Designing a nanobody against a Planctomycetia polyhydroxyalkanoic acid system protein

The target is a polyhydroxyalkanoic acid system protein from Planctomycetia, possibly a single domain of it: MPKVSVHVAHDKQPDDALAIVQPALEKTVRDFQGRDLEVDWQDTRGTFSFKSMAFTIKGHVAIQDEAVVVDIDLPFAAMMFKEKAEKALKKNISRAFEQA

The starting nanobody, numbered sequentially along its chain: QVQLVESGGGLAKPGGSLRLSCVATGTTISPHVMGWYRQAPGKDRELVAEIASSGATNYADSVKGRFTISRDDAKNAVYLQMSDLKSEDTAVYYCNIYIPSGDDDDPKVDSYWGQGTRVTVSS

Computed backbone of the complex, before any changes:
Amino acid sequence: MPKVSVHVAHDKQPDDALAIVQPALEKTVRDFQGRDLEVDWQDTRGTFSFKSMAFTIKGHVAIQDEAVVVDIDLPFAAMMFKEKAEKALKKNISRAFEQA
Amino acid sequence: QVQLVESGGGLAKPGGSLRLSCVATGTTISPHVMGWYRQAPGKDRELVAEIASSGATNYADSVKGRFTISRDDAKNAVYLQMSDLKSEDTAVYYCNIYIPSGDDDDPKVDSYWGQGTRVTVSS
Repeated sequence: MPKVSVHVAHDKQPDDALAIVQPALEKTVRDFQGRDLEVDWQDTRGTFSFKSMAFTIKGHVAIQDEAVVVDIDLPFAAMMFKEKAEKALKKNISRAFEQA
Repeated sequence: QVQLVESGGGLAKPGGSLRLSCVATGTTISPHVMGWYRQAPGKDRELVAEIASSGATNYADSVKGRFTISRDDAKNAVYLQMSDLKSEDTAVYYCNIYIPSGDDDDPKVDSYWGQGTRVTVSS
């Protein structure tokens, strides 16, 4: 199963990091014409899903003390987007922490 | 420049069938995801069906088992076979294509739309 995995360092408290990451995830979903994003947060861990371009995409986000980790499970038919999604996600999260 | 032209809409009775067509110019559809959306009066545009270059499909729950999306890359076209039509299917139907855009620093996907074709289902 192809996966997107992104790791971004941060220096924020967990609640602040969560508030920064949520909009960055939303922007990344919008950049890929995503819709119906749902995130189920349990403390500093979230499970999310959205639909994009004939695919249902699911993933996990974890806010750790010094980093944010996001994992996305891609169906094989969407493998051509793997590198673009990794770049966009990493960039949007990094920018969000830099501007916070 | 990318253009999508829908056709095949019209008047149908409940239980009837229609076949929508969408022909693209200005791009080759073969590497791209194509879709059909619809907008009923006073409602938001909603997804009906999508088809990837691999042939993978996604359907709205409201049309599963009644509508079939297909593509013919040689004709640069996507189709929507609509069966067992209901009054709730009355809408303007739009074809769309997703085309990657942006650059290495800011990758994105753009969506292009046709002008729409009207489907009316009425007894």

All structures and binding outcomes here are computed predictions, not measurements.

What do V33L in CDR1 and V109G in CDR3 do to the starting nanobody? Prediction: they greatly destabilize the complex. The binder's Val33 rests on the target's Met53. Val109 packs against target Phe32, Gln33 and Met53, while its backbone hydrogen-bonds to Asp31 and Gln33. The variant has no reliable modelled pose. Glycine may strip away a hydrophobic anchor, or leucine may crowd Met53. The starting sequence remains the working design, the one each new variant is built on and compared with.

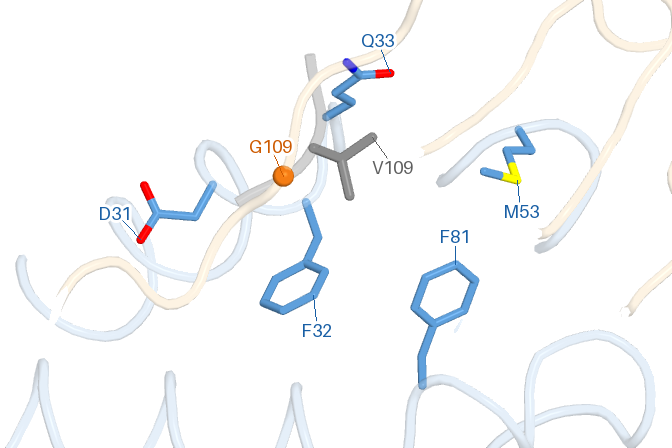
V109G beside target Asp31, Phe32, Gln33, Met53 and Phe81, with the old side chain gray, the new one orange and target residues blue. Throughout, dashed lines are the polar contacts of just the one model drawn; the text goes by what most predictions agree on, which may be fewer bonds.

How does the working design respond to S54V and A56T in CDR2? Prediction: it becomes much more likely to bind. Before and after, binder position 54 only grazes the target's Ala77, and position 56 its Ala54. Farther away, the binder's Pro107 gains packing on target Lys87. Branched side chains might suit these small nonpolar neighbors, but the contacts do little to explain so large a gain. Both mutations join the working design.

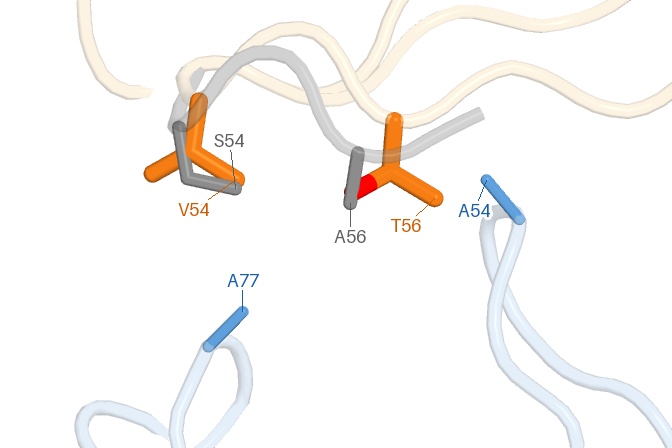
A56T and S54V with target Ala54 and Ala77.

What happens with D104L and D106T in CDR3? Prediction: the complex is strongly destabilized. The binder's Asp106 forms a salt bridge with Lys91 on a target helix, whereas threonine merely packs against it, and the neighboring Asp105 loses its backbone hydrogen bond to that lysine. Position 104 just brushes target Lys87 as either residue. Removing negative charge beside these lysines is a plausible cost, and both aspartates stay.

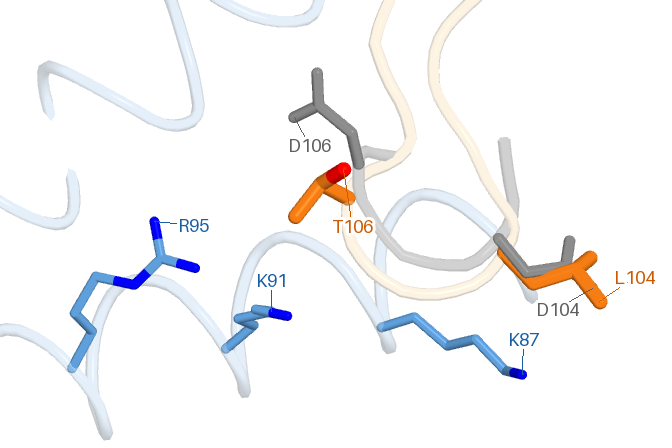
D106T and D104L with target Lys87, Lys91 and Arg95.

What about P107A, in the same loop? Prediction: the variant is less likely to bind. The binder's proline lies across target Lys84, Lys87 and Ala88, but alanine reaches only Lys84. Binder Asp104 gains a salt bridge to Lys87, while Asp105 loses its backbone bond to Lys91. The proline ring probably both covers the helix and holds the loop in shape, and it is retained.

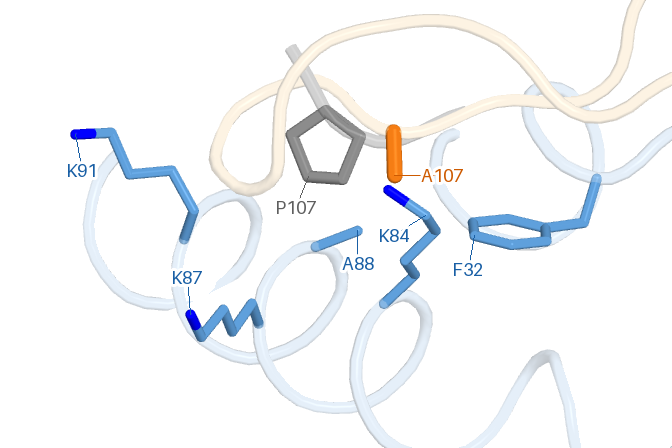
P107A with target Phe32, Lys84, Lys87, Ala88 and Lys91.

How do N58Y in CDR2 and Y98L in CDR3 fare? Prediction: they destabilize the complex. Tyr58 keeps the asparagine's contact with target Ala54 and adds Lys51. Binder Leu47 and Thr56 also pick up packing, on target Arg35 and Phe55 respectively. However, Leu98 touches only the target's Gln33, where tyrosine also reached Met53. That loss may outweigh the gains, though the mutations cannot be judged separately. Neither is kept.

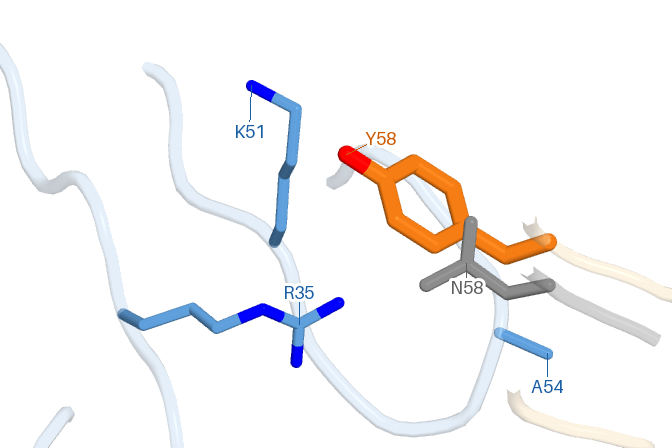
N58Y with target Arg35, Lys51 and Ala54.

What is the effect of H32Y in CDR1 with S111A in CDR3? Prediction: binding becomes less likely. Binder position 32 has no stable contact with the target as either residue, and Ser111's faint touch on target Gln33 disappears with alanine. The nanobody also shifts its pose, which these marginal contacts do not explain. The working design is unchanged.

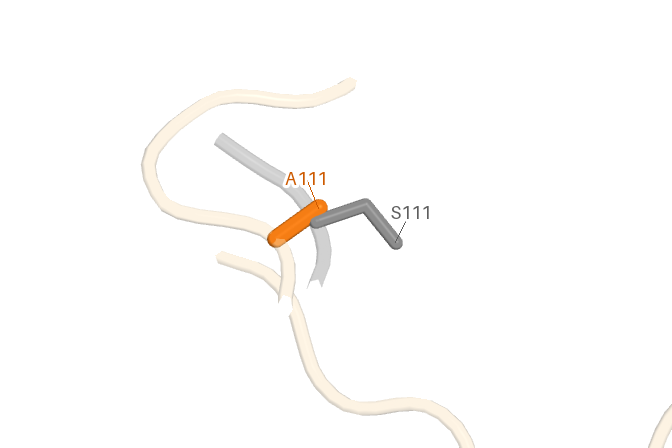
S111A, with the old binder overlaid on the new pose and no target residue near enough to draw.

What does P100L do in CDR3? Prediction: the mutation destabilizes the complex. The binder's Pro100 sits against target Phe81 and Lys84, and leucine holds on to Lys84 alone. Binder Asp104 gains a salt bridge to Lys84, but Pro107 slips off Lys87. A compact, rigid ring seems to fit here better than a longer hydrophobic side chain, so Pro100 stays.

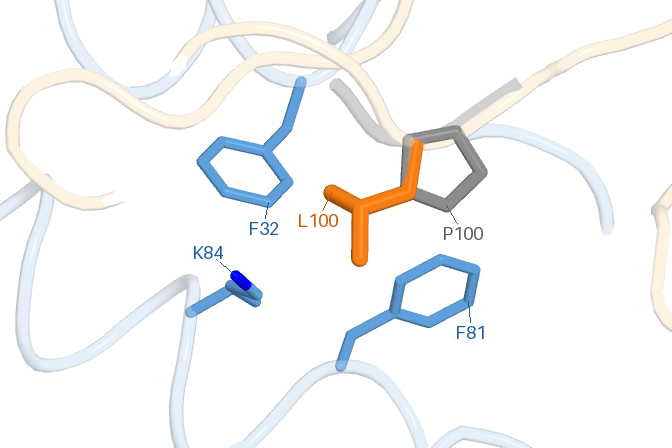
P100L with target Phe32, Phe81 and Lys84.

How do Y98F and D106Y, both in CDR3, compare with the working design? Prediction: the pair is less likely to bind. Phe98 packs on target Gln33 and Met53 just as tyrosine does. Tyr106 gives up the salt bridge to target Lys91 and leans on Arg95. The loop rearranges its bonds: Asp104 pairs with target Lys87, and Asp105 takes over the Lys91 salt bridge while its backbone bond moves to Arg95. New salt bridges evidently do not guarantee a better prediction, and both mutations are dropped.

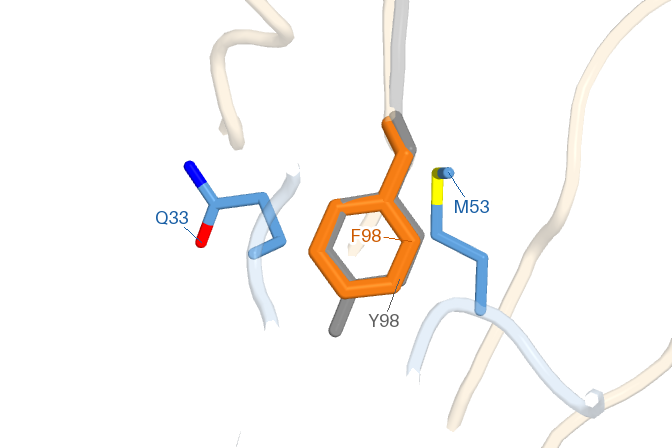
Y98F with target Gln33 and Met53.

What happens with E50V in CDR2? Prediction: the complex is far less stable. The binder's Glu50 forms a salt bridge with target Arg35, hydrogen-bonds to the backbone of Ala54, and packs on Met53 and Ala54. Valine keeps only the Ala54 packing. Binder Asn58 also loses touch with Ala54, although Val109 gains target Phe81. This single mutation suggests that glutamate's charge and reach matter a great deal, and Glu50 stays.

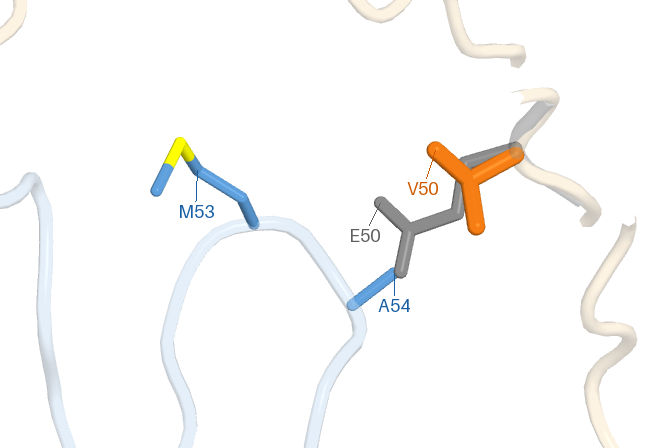
E50V with target Met53 and Ala54, the old binder overlaid on the new pose.

And N58D, also in CDR2? Prediction: it stabilizes the complex. Aspartate still packs on target Ala54 and adds salt bridges to Arg35 and Lys51. Binder Leu47, Thr56 and Val109 gain packing on target Arg35, Phe55 and Phe81, respectively. Since aspartate is almost the same shape as asparagine, the benefit probably comes from placing a negative charge by this basic patch. N58D enters the working design.

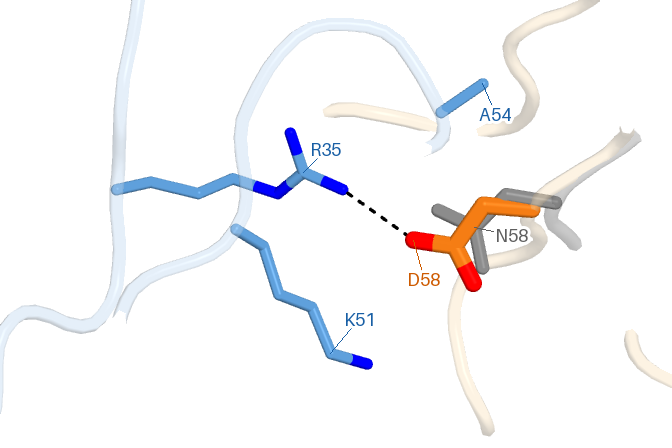
N58D with target Arg35, Lys51 and Ala54.

What comes of combining E50V with P107F? Prediction: the variant is much less likely to bind. Val50 packs on target Met53 and Ala54 but lacks glutamate's salt bridge and hydrogen bond. Phe107 keeps target Lys84 and trades Lys87 and Ala88 for Phe32. Binder Pro100 and Ser101 let go of Lys84, and Thr56 leaves target Phe55. E50V is already costly alone, so phenylalanine's share is unclear. Neither is adopted.

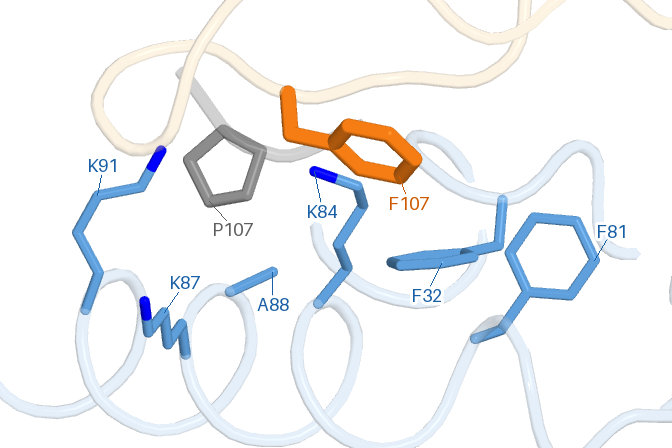
P107F with target Phe32, Phe81, Lys84, Lys87, Ala88 and Lys91.

How does the design take T56S and V109A? Prediction: they sharply destabilize the complex. Ser56 swaps packing on target Phe55 for a hydrogen bond to the backbone of Ala54. Ala109 makes no lasting contact, losing valine's backbone bonds and its packing on target Phe32, Gln33, Met53 and Phe81. Binder Tyr37 and Asn96 now hydrogen-bond to Gln33, and Tyr98 moves from there to Phe32, while Asp58 and Pro100 lose packing. As with V109G, shrinking the valine is a likely but unisolated cause. The variant is set aside.

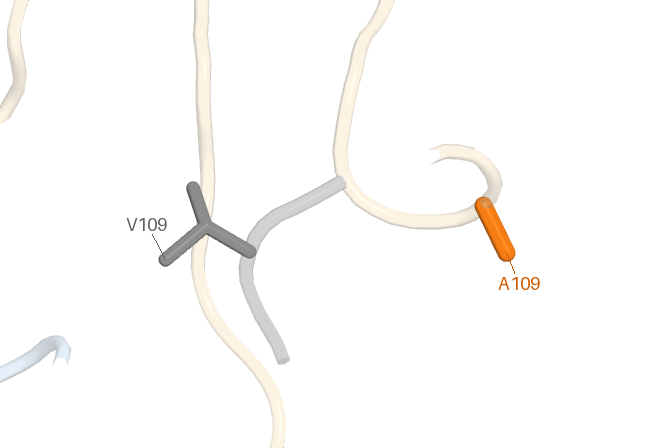
V109A, with the old binder overlaid on the new pose and no target residue within drawing range.

What do V33S in CDR1 and D110F in CDR3 bring? Prediction: the nanobody is more likely to bind. Ser33 packs on target Met53 as valine does, and adds a hydrogen bond to its backbone. Binder position 110 only skims target Gln33 either way, and Thr56 loses its packing on target Phe55. The new hydrogen bond is a plausible explanation, but D110F may contribute too. Both are carried into the working design.

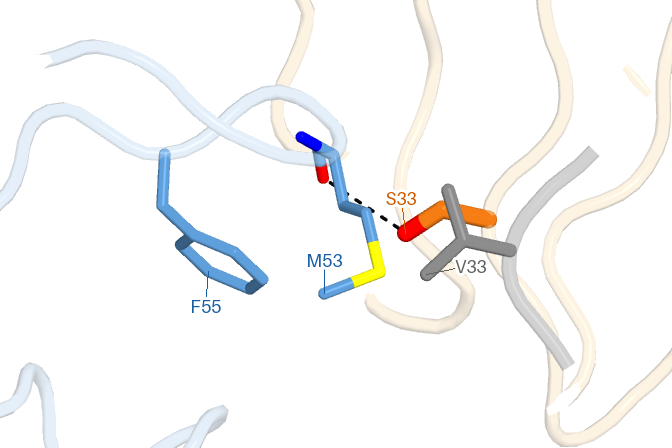
V33S with target Met53 and Phe55.

What if that serine is then changed by S33E? Prediction: the complex is greatly destabilized. Glutamate packs on target Met53 and Ala54, but its hydrogen bond goes to the backbone of Ala54 instead of Met53, and binder Val54 loses contact with target Ala77. A long, charged side chain may fit poorly here, especially as the binder's Glu50 already bonds to Ala54. Ser33 stays.

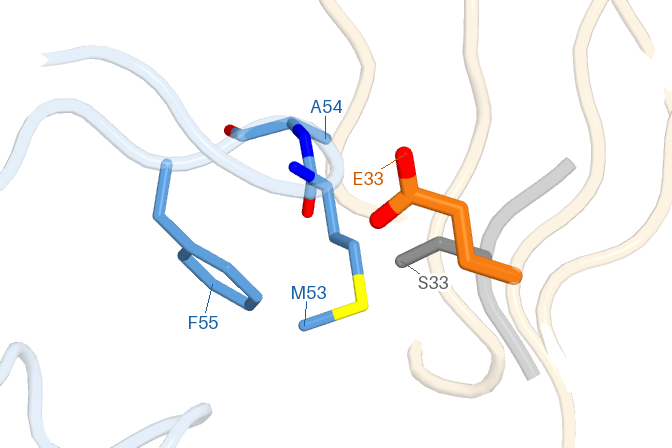
S33E with target Met53, Ala54 and Phe55.

How do A52V in CDR2 and D104G in CDR3 turn out? Prediction: binding is far less likely. Val52 adds target Ala54 to alanine's contact with Phe55, while binder Val54 comes away from Ala77. Asp104 only grazes target Lys84 and Lys87, whereas Gly104 bonds to Lys87 through its backbone, and binder Asp103 gains a salt bridge to Lys84. These contacts hardly account for the drop, though valine may crowd CDR2 or glycine may loosen CDR3. Neither mutation is kept.

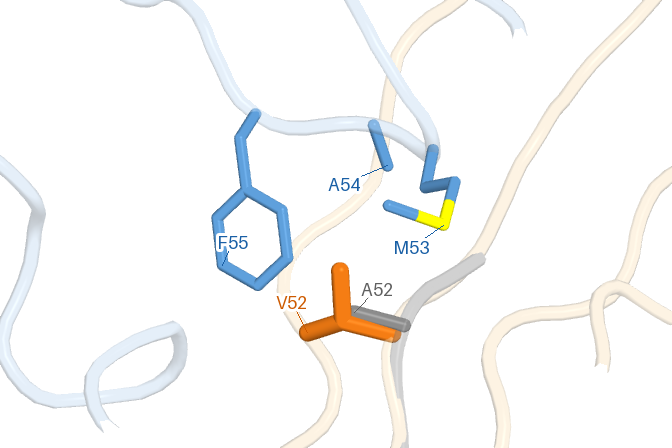
A52V with target Met53, Ala54 and Phe55.

What is the result of E50D with Y98E? Prediction: the pair severely destabilizes the complex. No dependable pose emerges, so the new contacts are unknown. Aspartate keeps the charge of the binder's Glu50 but may be too short to reach both target Arg35 and the Ala54 backbone. Glu98 puts a charge where an aromatic ring lay on target Gln33 and Met53. Either could be responsible, and the working design stands.

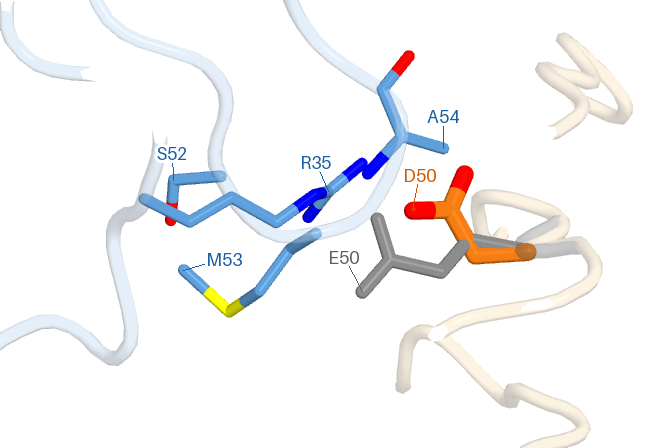
E50D with target Arg35, Ser52, Met53 and Ala54, the variant overlaid on the earlier design's pose.

The best design overall carries V33S, S54V, A56T, N58D and D110F. It has a confidently modelled interface and is predicted to be much more likely to bind than the starting nanobody.

Its sequence is: QVQLVESGGGLAKPGGSLRLSCVATGTTISPHSMGWYRQAPGKDRELVAEIASVGTTDYADSVKGRFTISRDDAKNAVYLQMSDLKSEDTAVYYCNIYIPSGDDDDPKVFSYWGQGTRVTVSS

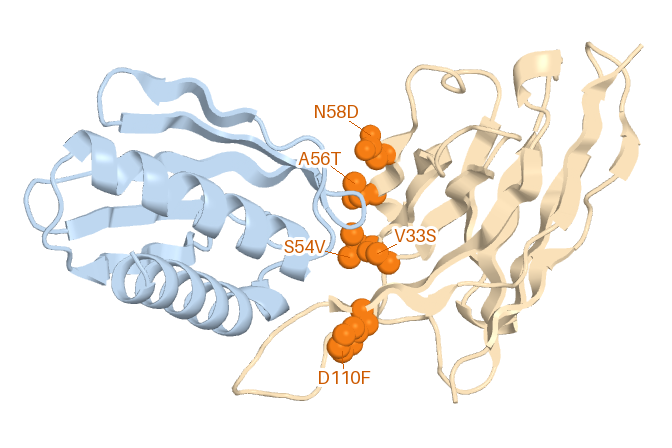
The whole final complex, with the target pale blue, the binder pale orange and side chains that differ from the start as orange spheres.

Around the target's Arg35 and Lys51, the predictions favor acidic binder residues: Glu50, which also reaches the Ala54 backbone, and Asp58. By target Met53 and Phe55 they favor small side chains, with Ser33 bonding to the Met53 backbone and Ala52 resting on Phe55. Val54 and Thr56 are favored as a pair, for reasons that remain unclear.

The target surface around Phe32, Gln33 and Met53 appears to want the binder's aromatic Tyr98 and branched, hydrophobic Val109, though neither is tested alone. Along the target helix from Phe81 to Lys91, the predictions favor the compact rings of Pro100 and Pro107, with Asp106 facing Lys91.

The changes to avoid, by the model, are replacing Glu50 or either proline and putting glutamate at binder position 33. Evidence from paired mutations also argues against shrinking Val109, removing the ring at 98, enlarging Ala52 or giving up Asp104 and Asp106. Extra contacts alone are a poor guide, since several variants gain some and are still predicted to bind less well.